Client: Which surface of the target does this binder cover?

Consultant: It covers an exposed strand edge, the neighboring helices and part of the sheet of a ribosomal protein S18 acetylase RimI-like enzyme from an unclassified Janthinobacterium. The structures are models, and every binding effect is computed from them rather than measured.

Client: The target sequence is: MFLPDNLDSLHTYAAKLGSHALRCEAWVAQKLVGLIAIYCNDHGTRTAFISNVSVLPDWYNRGIATQLLARAIEEARLAGMHEIRLEVDQDNASAIGLYCKAGFGKVSGTAQSIFMQRCIRI

The starting 64-residue minibinder is: MSDGSYEIRVSPPATTPEQRRAVRAVLGNMAEVLLYQGLAESRRQARRRARGEPTEEDRYARLP

The predicted pose of the binder on its target:
Amino acid sequence: MFLPDNLDSLHTYAAKLGSHALRCEAWVAQKLVGLIAIYCNDHGTRTAFISNVSVLPDWYNRGIATQLLARAIEEARLAGMHEIRLEVDQDNASAIGLYCKAGFGKVSGTAQSIFMQRCIRI
Amino acid sequence: MSDGSYEIRVSPPATTPEQRRAVRAVLGNMAEVLLYQGLAESRRQARRRARGEPTEEDRYARLP
Repeated sequence: MFLPDNLDSLHTYAAKLGSHALRCEAWVAQKLVGLIAIYCNDHGTRTAFISNVSVLPDWYNRGIATQLLARAIEEARLAGMHEIRLEVDQDNASAIGLYCKAGFGKVSGTAQSIFMQRCIRI
Repeated sequence: MSDGSYEIRVSPPATTPEQRRAVRAVLGNMAEVLLYQGLAESRRQARRRARGEPTEEDRYARLP
């Protein structure tokens, strides 16, 4: 089977997503249309970290990212996390808006990206 | 919330080779978008490593 170079990059990406992160997945029948990955394994600080939020473009504007984020926050709470942190590119206004509506606030940043954080009610 | 017909599932971290293969198979079904997004994210993280900066994922990926 011919496998383009993109398949090796996809496998590397999937390995990073799968190593230590919990994944919330949105499915339409047998097709994965959205994904959020969140690390809930830092029991010393009890700070969860969102590593990825992806929704297929044909499925934008249906509330999928909102539902994935709401579920990831609940899973972090169930895992005993007290807060959630993430990094987002400064020019990604759509994602920043999503996070703000979910209660995240900016805590630091550079010209290229910002960190956002929210508390989790225990 | 949205009225779309979709289902939310939760998958725990993949800790065995078999589970890792299953994760890769699932992400392959979204290959065009996830590959593009993953390559873009990987290049950003690679630039940080070149500047001597840790990525946020590196910090959490070293935890048990």

How do they meet?

Consultant: The binder's strand pairs with target R23, E25 and W27 through backbone hydrogen bonds. Its first helix runs past target L32 and L56 toward E87, and its second lies against target Y39 and F49. This is the working design until a variant improves on it.

Client: What happens with Y6->K, I8->R and L63->Q?

Consultant: The variant is much less likely to bind, by the model. Beforehand, binder Y6, just ahead of the strand, touches target I64 and Q67, and strand residue I8 meets target A26, L68 and R71. In the binder's tail, L63 touches target N41 and D42. Afterward, the model cannot place the binder reliably. Putting charges against largely nonpolar patches is a plausible cause, though no swap is isolated.

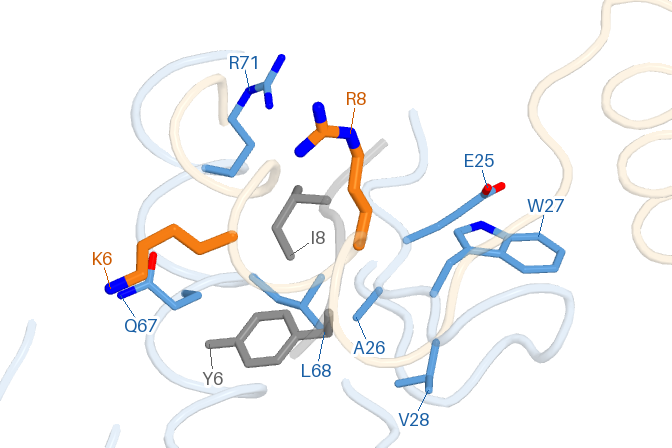
I8->R and Y6->K are laid onto the earlier pose near target A26, Q67, L68 and R71, with old side chains gray, new ones orange and target residues blue. Throughout, dashed lines are the polar contacts of just the one model drawn; the text goes by what most predictions agree on, which may be fewer bonds.

Client: And L35->I with E57->I?

Consultant: Computed binding stays about level. In the first helix, I35 keeps target L10 but loses N6 and S9. In the second, I57 gives up a hydrogen bond to target Y39 while resting against that ring, Y13 and K16. Nonpolar contact may compensate for the lost bond. Neither swap is kept.

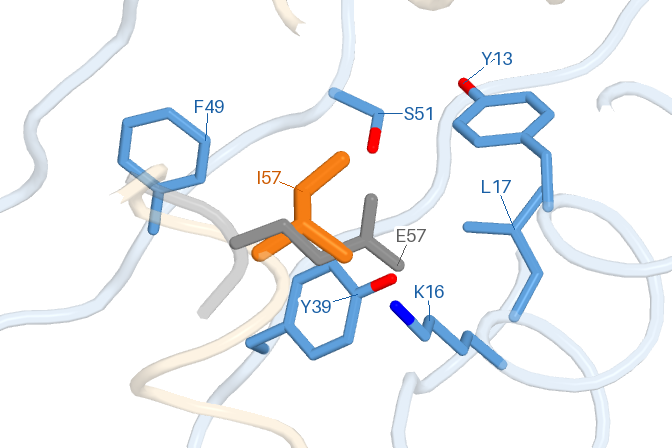
E57->I is shown beside target Y13, K16 and Y39.

Client: What about M30->W, V33->M and G38->L, all in the first helix?

Consultant: The calculation has no real preference, so the working design stands. Binder W30 keeps target L32 but loses V33 and L56, and binder M33 keeps target L56 but loses P57. Binder L38 reaches target L10 and Y13, where glycine only grazes Y13. The gains and losses may cancel.

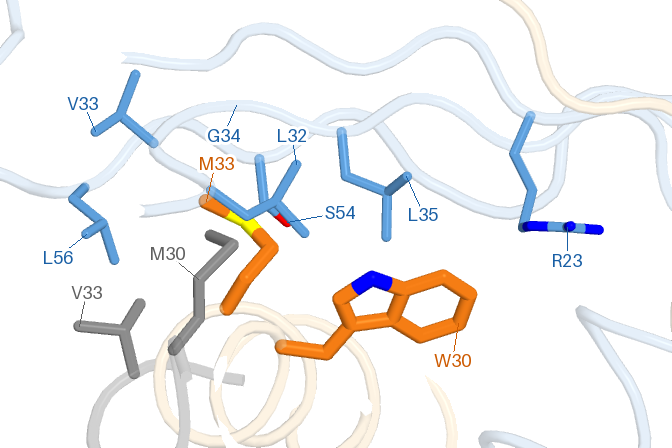
M30->W and V33->M appear with target L32, V33 and L56.

Client: How do S11->Q, A14->S and A61->H fare?

Consultant: Predicted binding hardly changes, and none is retained. Binder positions 11 and 14 keep their backbone hydrogen bonds to target R23 and G18, which may explain the tolerance. Binder Q11 loses serine's hydrogen bond to target E25, while H61, in the second helix, adds one to target Y39.

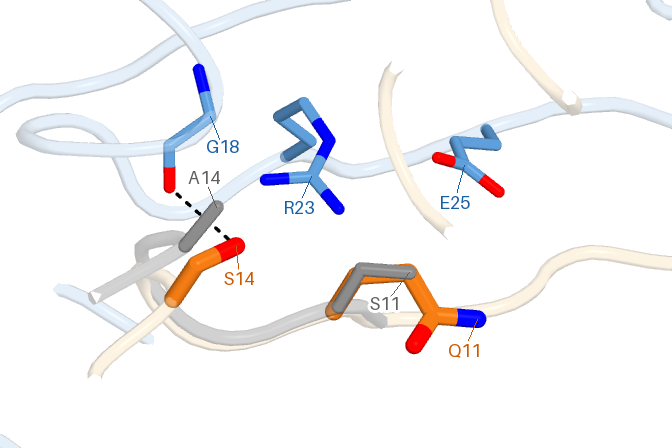
S11->Q and A14->S are drawn with target G18, R23 and E25.

Client: What comes of L35->W and A61->M?

Consultant: This is a better predicted binder, and it becomes the working design. Binder W35 keeps target L10 and trades N6 and S9 for L3. Binder M61 preserves alanine's backbone hydrogen bond to target H20 and extends to Y13, K16, L17 and Y39. A flexible nonpolar chain plausibly suits that partly aromatic patch, but the swaps share the credit.

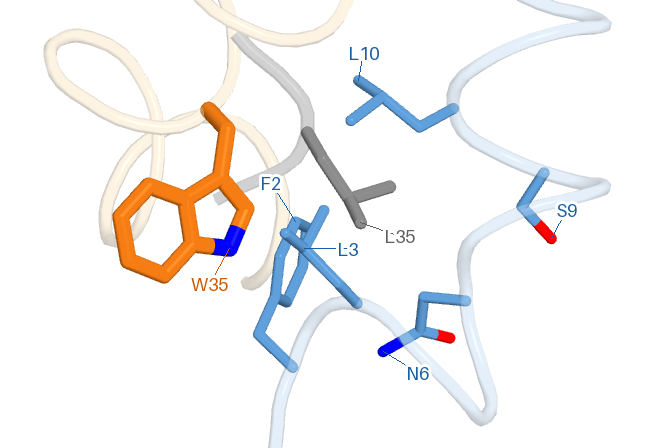
L35->W is shown near target L3, N6, S9 and L10.

Client: Suppose W35->L and M61->A reverse those, together with L39->S?

Consultant: The variant is about as likely to bind, by the model. Binder L35 loses target L3, and A61 loses target Y13, L17 and Y39. Binder position 39 has no lasting contact either way. The contacts do not explain the tie, which casts some doubt on how much W35 and M61 contribute. Both stay in the working design.

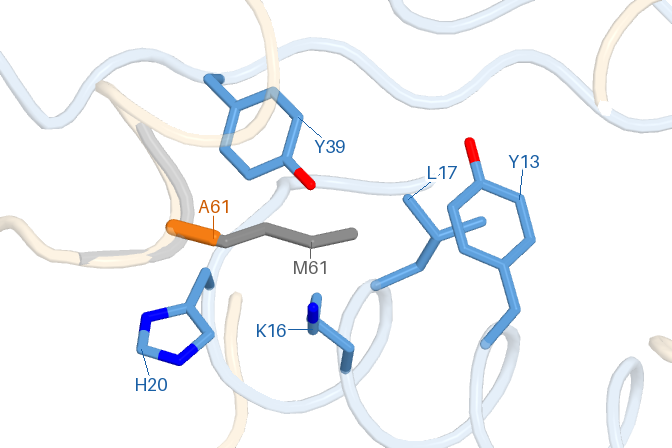
M61->A appears among target Y13, K16, L17, H20 and Y39.

Client: What do Y6->Q, E7->D and N29->D do?

Consultant: They are predicted to destabilize the complex greatly. In the working design, Y6 lies against target I64 and hydrogen-bonds to Q67, binder E7 pairs with the backbone of target W27, and binder N29 touches target L32. The variant has no dependable pose to compare. Losing the ring may matter, as may aspartate's poor fit to strands.

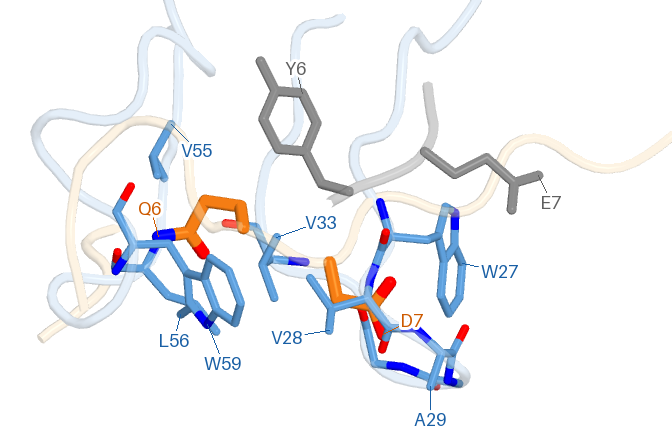
Y6->Q and E7->D are laid onto the earlier pose near target W27, V28 and W59.

Client: And V23->L, N29->Q and L39->Y in the first helix?

Consultant: Computed binding goes up, and all three enter the working design. Binder L23 touches target A15 as well as G18. The longer Q29 hydrogen-bonds to the backbone of target Q30 and L32. Binder Y39, unlike leucine, finds partners in target V53, A65, S94, L98 and Y99. Extra reach may help at any of these sites.

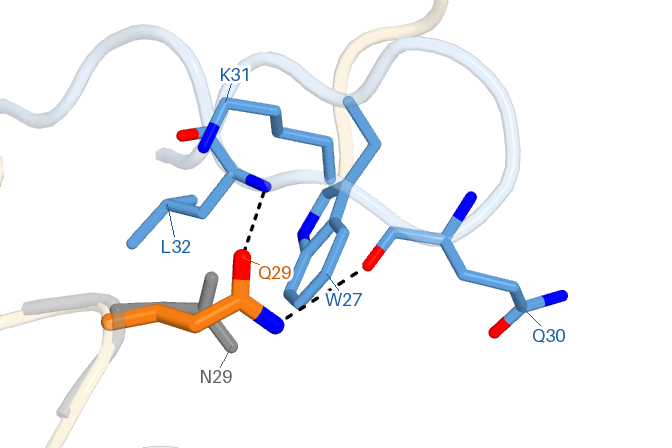
N29->Q is drawn beside target W27, Q30 and L32.

Client: How about V10->K, P13->W and G38->L?

Consultant: The calculation strongly disfavors them. Strand residue V10 sits against target L22, R71 and E75, whereas lysine keeps only E75, forming a salt bridge. In the binder's loop, W13 adds target S19, while binder L38 meets target L7 and Y13, and the pose moves. An ion pair may be a poor exchange for valine's nonpolar fit, though the added bulk could also be responsible.

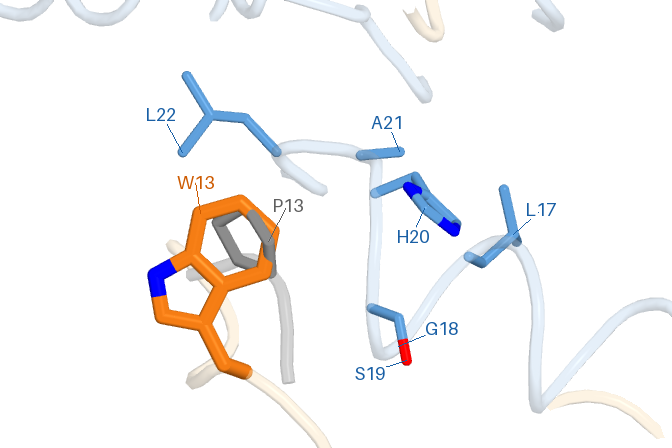
P13->W is shown with target S19, H20, A21 and L22.

Client: What follows from R44->A, R51->K and E57->L?

Consultant: Computed binding holds roughly steady, and the working design is unchanged. Binder A44 loses a salt bridge to target E87, though binder Q45 gains a hydrogen bond there. Binder position 51 has no stable partner either way. Binder L57 loses glutamate's hydrogen bonds to target Y13, Y39 and S51 but still covers them, suggesting again that nonpolar contact can substitute.

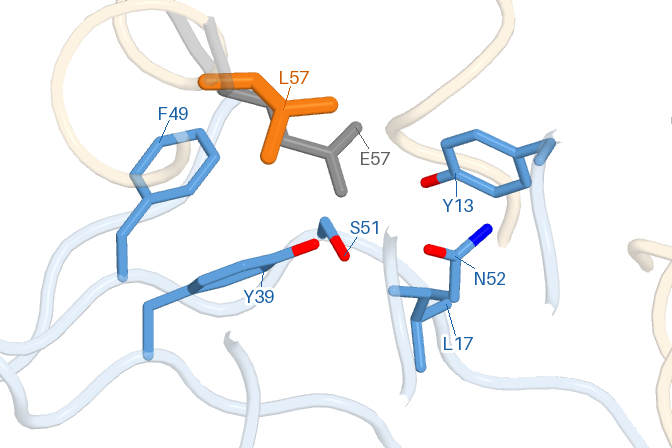
E57->L appears among target Y13, Y39, F49 and S51.

Client: What of L27->T, W35->Y and Y39->N?

Consultant: This is a comparable predicted binder, and it is not adopted. Binder T27 keeps target A15 but loses H11 and A14, while binder Y35 still meets target L10. Binder N39 merely brushes target V53, so tyrosine's extensive modelled contacts may be worth less than they appear.

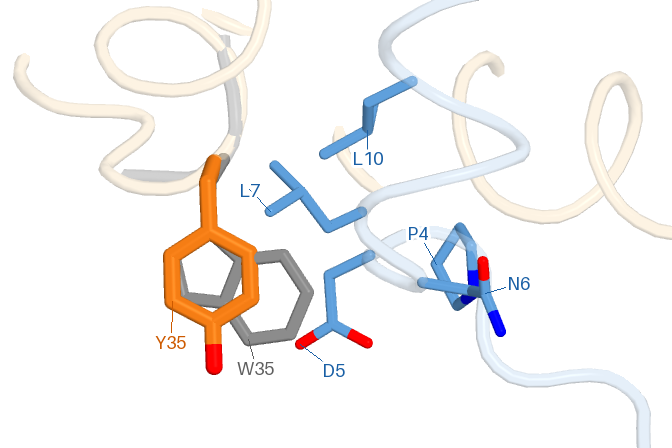
W35->Y is drawn near target P4, D5 and L10.

Client: And G38->A with R49->L?

Consultant: Computed binding goes down sharply. Binder A38 gains target L10 and Y13, while position 49, later in the same helix, loses its hold on target Y13. Farther away, binder Y6 loses its hydrogen bond to target Q67, and binder V10 parts from target L22. The disturbance seems to spread, but this pair alone cannot say which swap causes it.

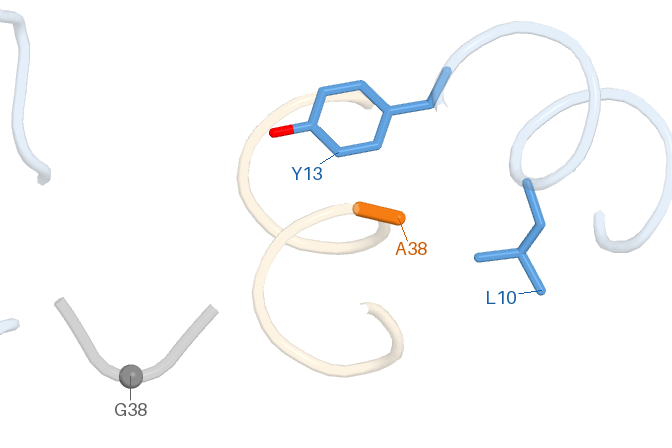
G38->A is shown near target L10 and Y13, with the old binder laid onto the new pose.

Client: Where do S11->D and Q37->M lead?

Consultant: Predicted stability is much the same, so neither is kept. Binder D11 puts a negative charge near target E25 in place of a hydrogen bond, yet its backbone still pairs with target R23. Binder M37 settles against target S54. Backbone pairing may matter more than the side chain at binder position 11.

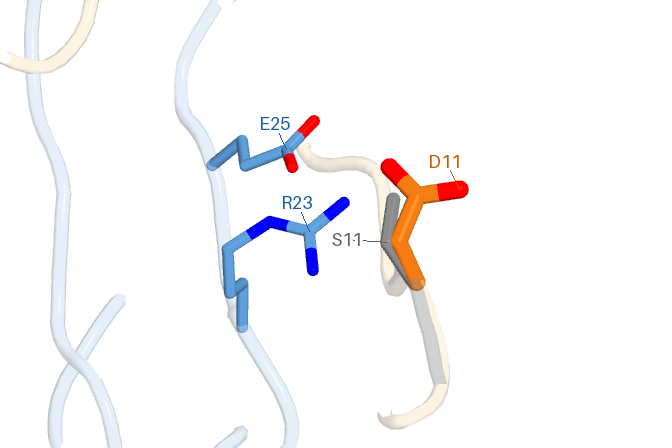
S11->D appears beside target R23 and E25.

Client: What happens with S2->W, P12->W and A31->L?

Consultant: The variant is a far poorer predicted binder. Binder position 2 stays without a firm contact, and loop residue W12 gains target L22. In the first helix, A31 fits against target L10 and H11, whereas leucine meets L10, Y13 and A14. The binder shifts, and its I8 loses target R71. Larger side chains may be displacing it from a close fit.

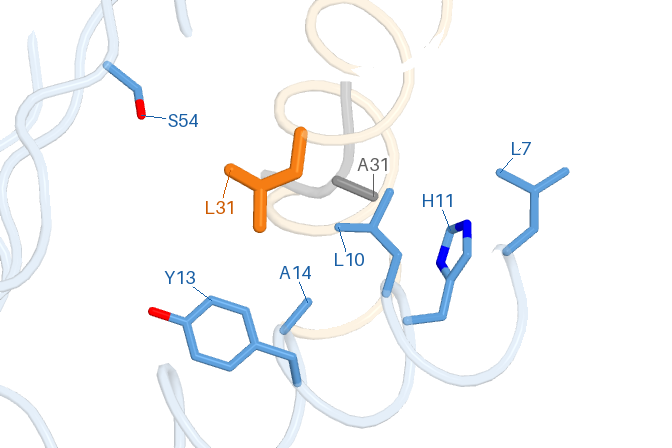
A31->L is shown among target L10, H11, Y13 and A14.

Client: How does G38->F with Y60->N turn out?

Consultant: By the model, it is far less likely to bind. In the second helix, N60 keeps target Y39 and a backbone hydrogen bond to N41, but loses D42 and F49. Binder F38 meets target Y13, and the pose changes. Either lost coverage of target F49 or the new ring's bulk could account for this.

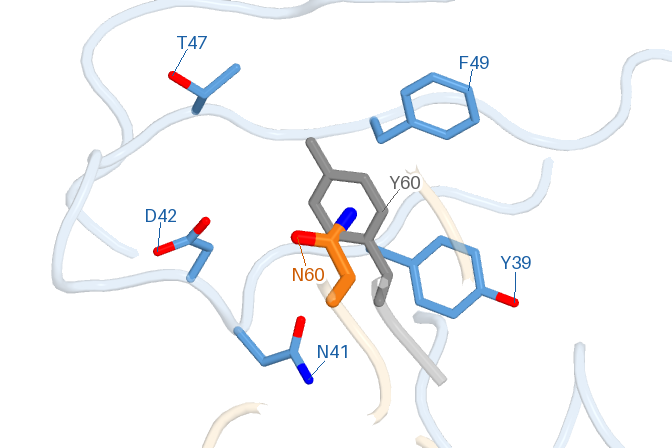
Y60->N is drawn with target Y39, N41, D42 and F49.

Client: And R43->H with A50->W?

Consultant: The calculation is about neutral, leaving the working design as it is. In the first helix, H43 drops arginine's salt bridges to target D89 and D91, while W50 gains contact with target S9 and L10. One may offset the other, or both may matter little.

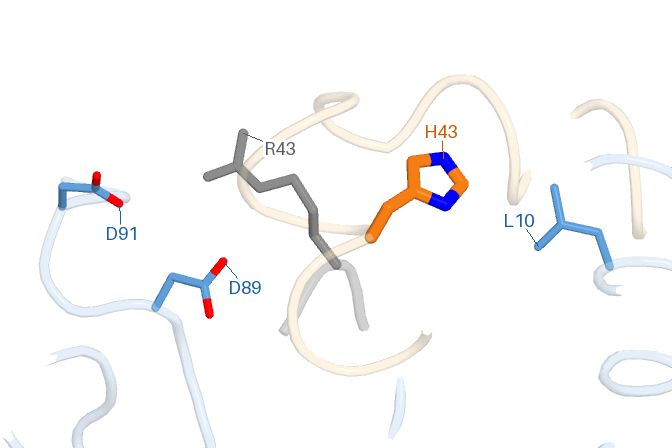
R43->H appears with target D89 and D91.

Client: What about Y6->M, Y39->L and Y60->M?

Consultant: Computed binding scarcely moves, and none carries forward. Binder M6 keeps target I64 and trades Q67 for A26 and V28. Binder M60 still covers target Y39 and F49, while binder L39 has no persistent partner. Nonpolar coverage, even without a ring, thus seems sufficient at binder positions 6 and 60.

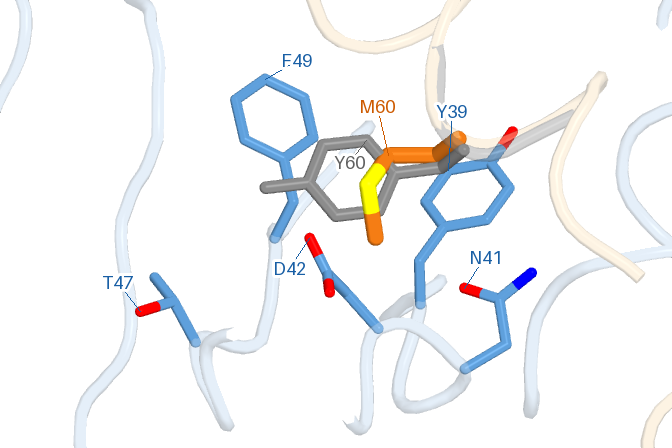
Y60->M is shown beside target Y39, N41 and F49.

Client: What do L27->R, G38->A and R43->K give?

Consultant: They are predicted to stabilize the complex and join the working design. Binder R27 keeps target H11 but loses A14 and A15, and binder K43 keeps the salt bridge to target D89 but not D91. Binder A38 adds a methyl against target Y13, and alanine generally favors helices more than glycine does. The contacts alone do not explain the gain. Since A38 is acceptable here, its earlier setback probably involves R49->L.

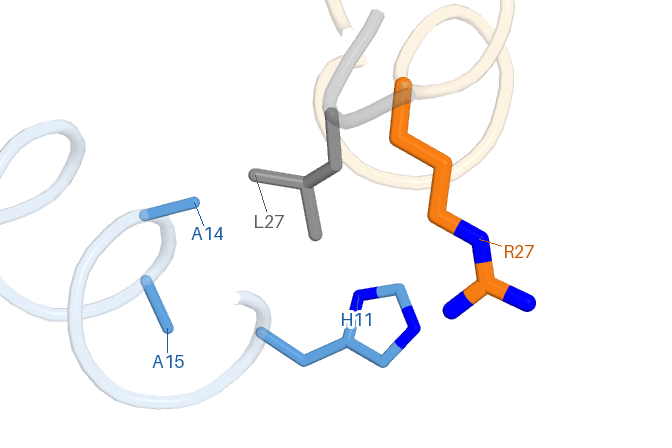
L27->R is drawn near target H11, A14 and A15.

Client: And Q29->E, E56->Q and E57->R?

Consultant: They are disfavored by the calculation. Binder E29 loses a backbone hydrogen bond to target L32, and binder Q56 leaves target F49 and F115. Binder R57 loses glutamate's contacts with target Y13, Y39 and S51. Isoleucine and leucine stay on that patch, so a long, positive side chain may suit it poorly, although three swaps change together.

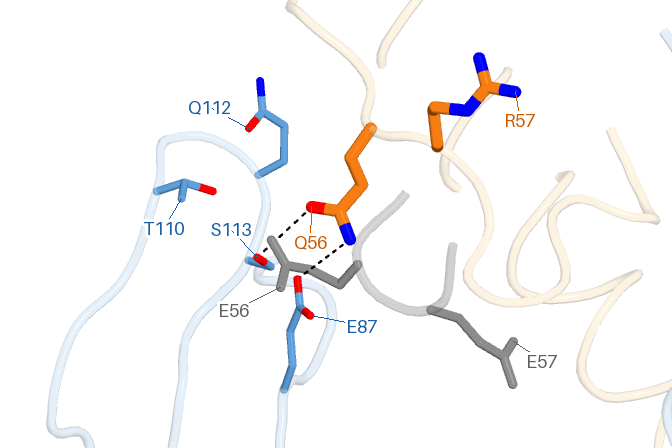
E57->R and E56->Q appear with target E87, Q112 and S113, with the old binder laid onto the new pose.

Client: Which design comes out best overall?

Consultant: The one carrying V23->L, L27->R, N29->Q, L35->W, G38->A, L39->Y, R43->K and A61->M. It is a far better predicted binder than the start, with a confidently modelled interface. Its sequence is: MSDGSYEIRVSPPATTPEQRRALRAVRGQMAEVLWYQAYAESKRQARRRARGEPTEEDRYMRLP

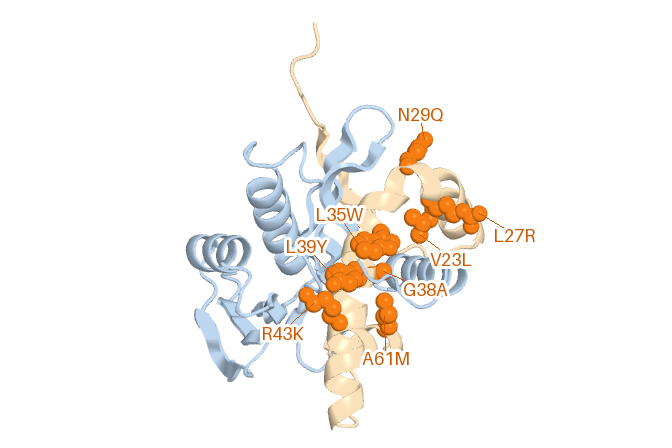
The whole final complex shows the target in pale blue and the binder in pale orange, with side chains that differ from the start as orange spheres.

Client: So what does this target want from a binder?

Consultant: The predictions favor a strand paired with target R23, E25 and W27, with nonpolar side chains at binder positions 6, 8 and 10 covering target I64, L68 and L22. In the second helix, they favor tyrosine or methionine at 60, against target Y39 and F49. Binder position 57 accepts glutamate, leucine or isoleucine, and methionine at 61 may help.

In the first helix, the favored combination has L23, Q29, W35 and a small A38, with positive residues facing target E87 and D89, though individual salt bridges seem dispensable. Binder Y39 looks replaceable, and its partners change to target M1 and F2 in the final model.

Because the swaps come in groups, the cautions are inferences too. The predictions favor avoiding charged or strongly polar replacements at binder positions 6, 8, 10 and 60, arginine at 57, leucine at 49, and added bulk at 12, 13 or 31 that could shift the pose.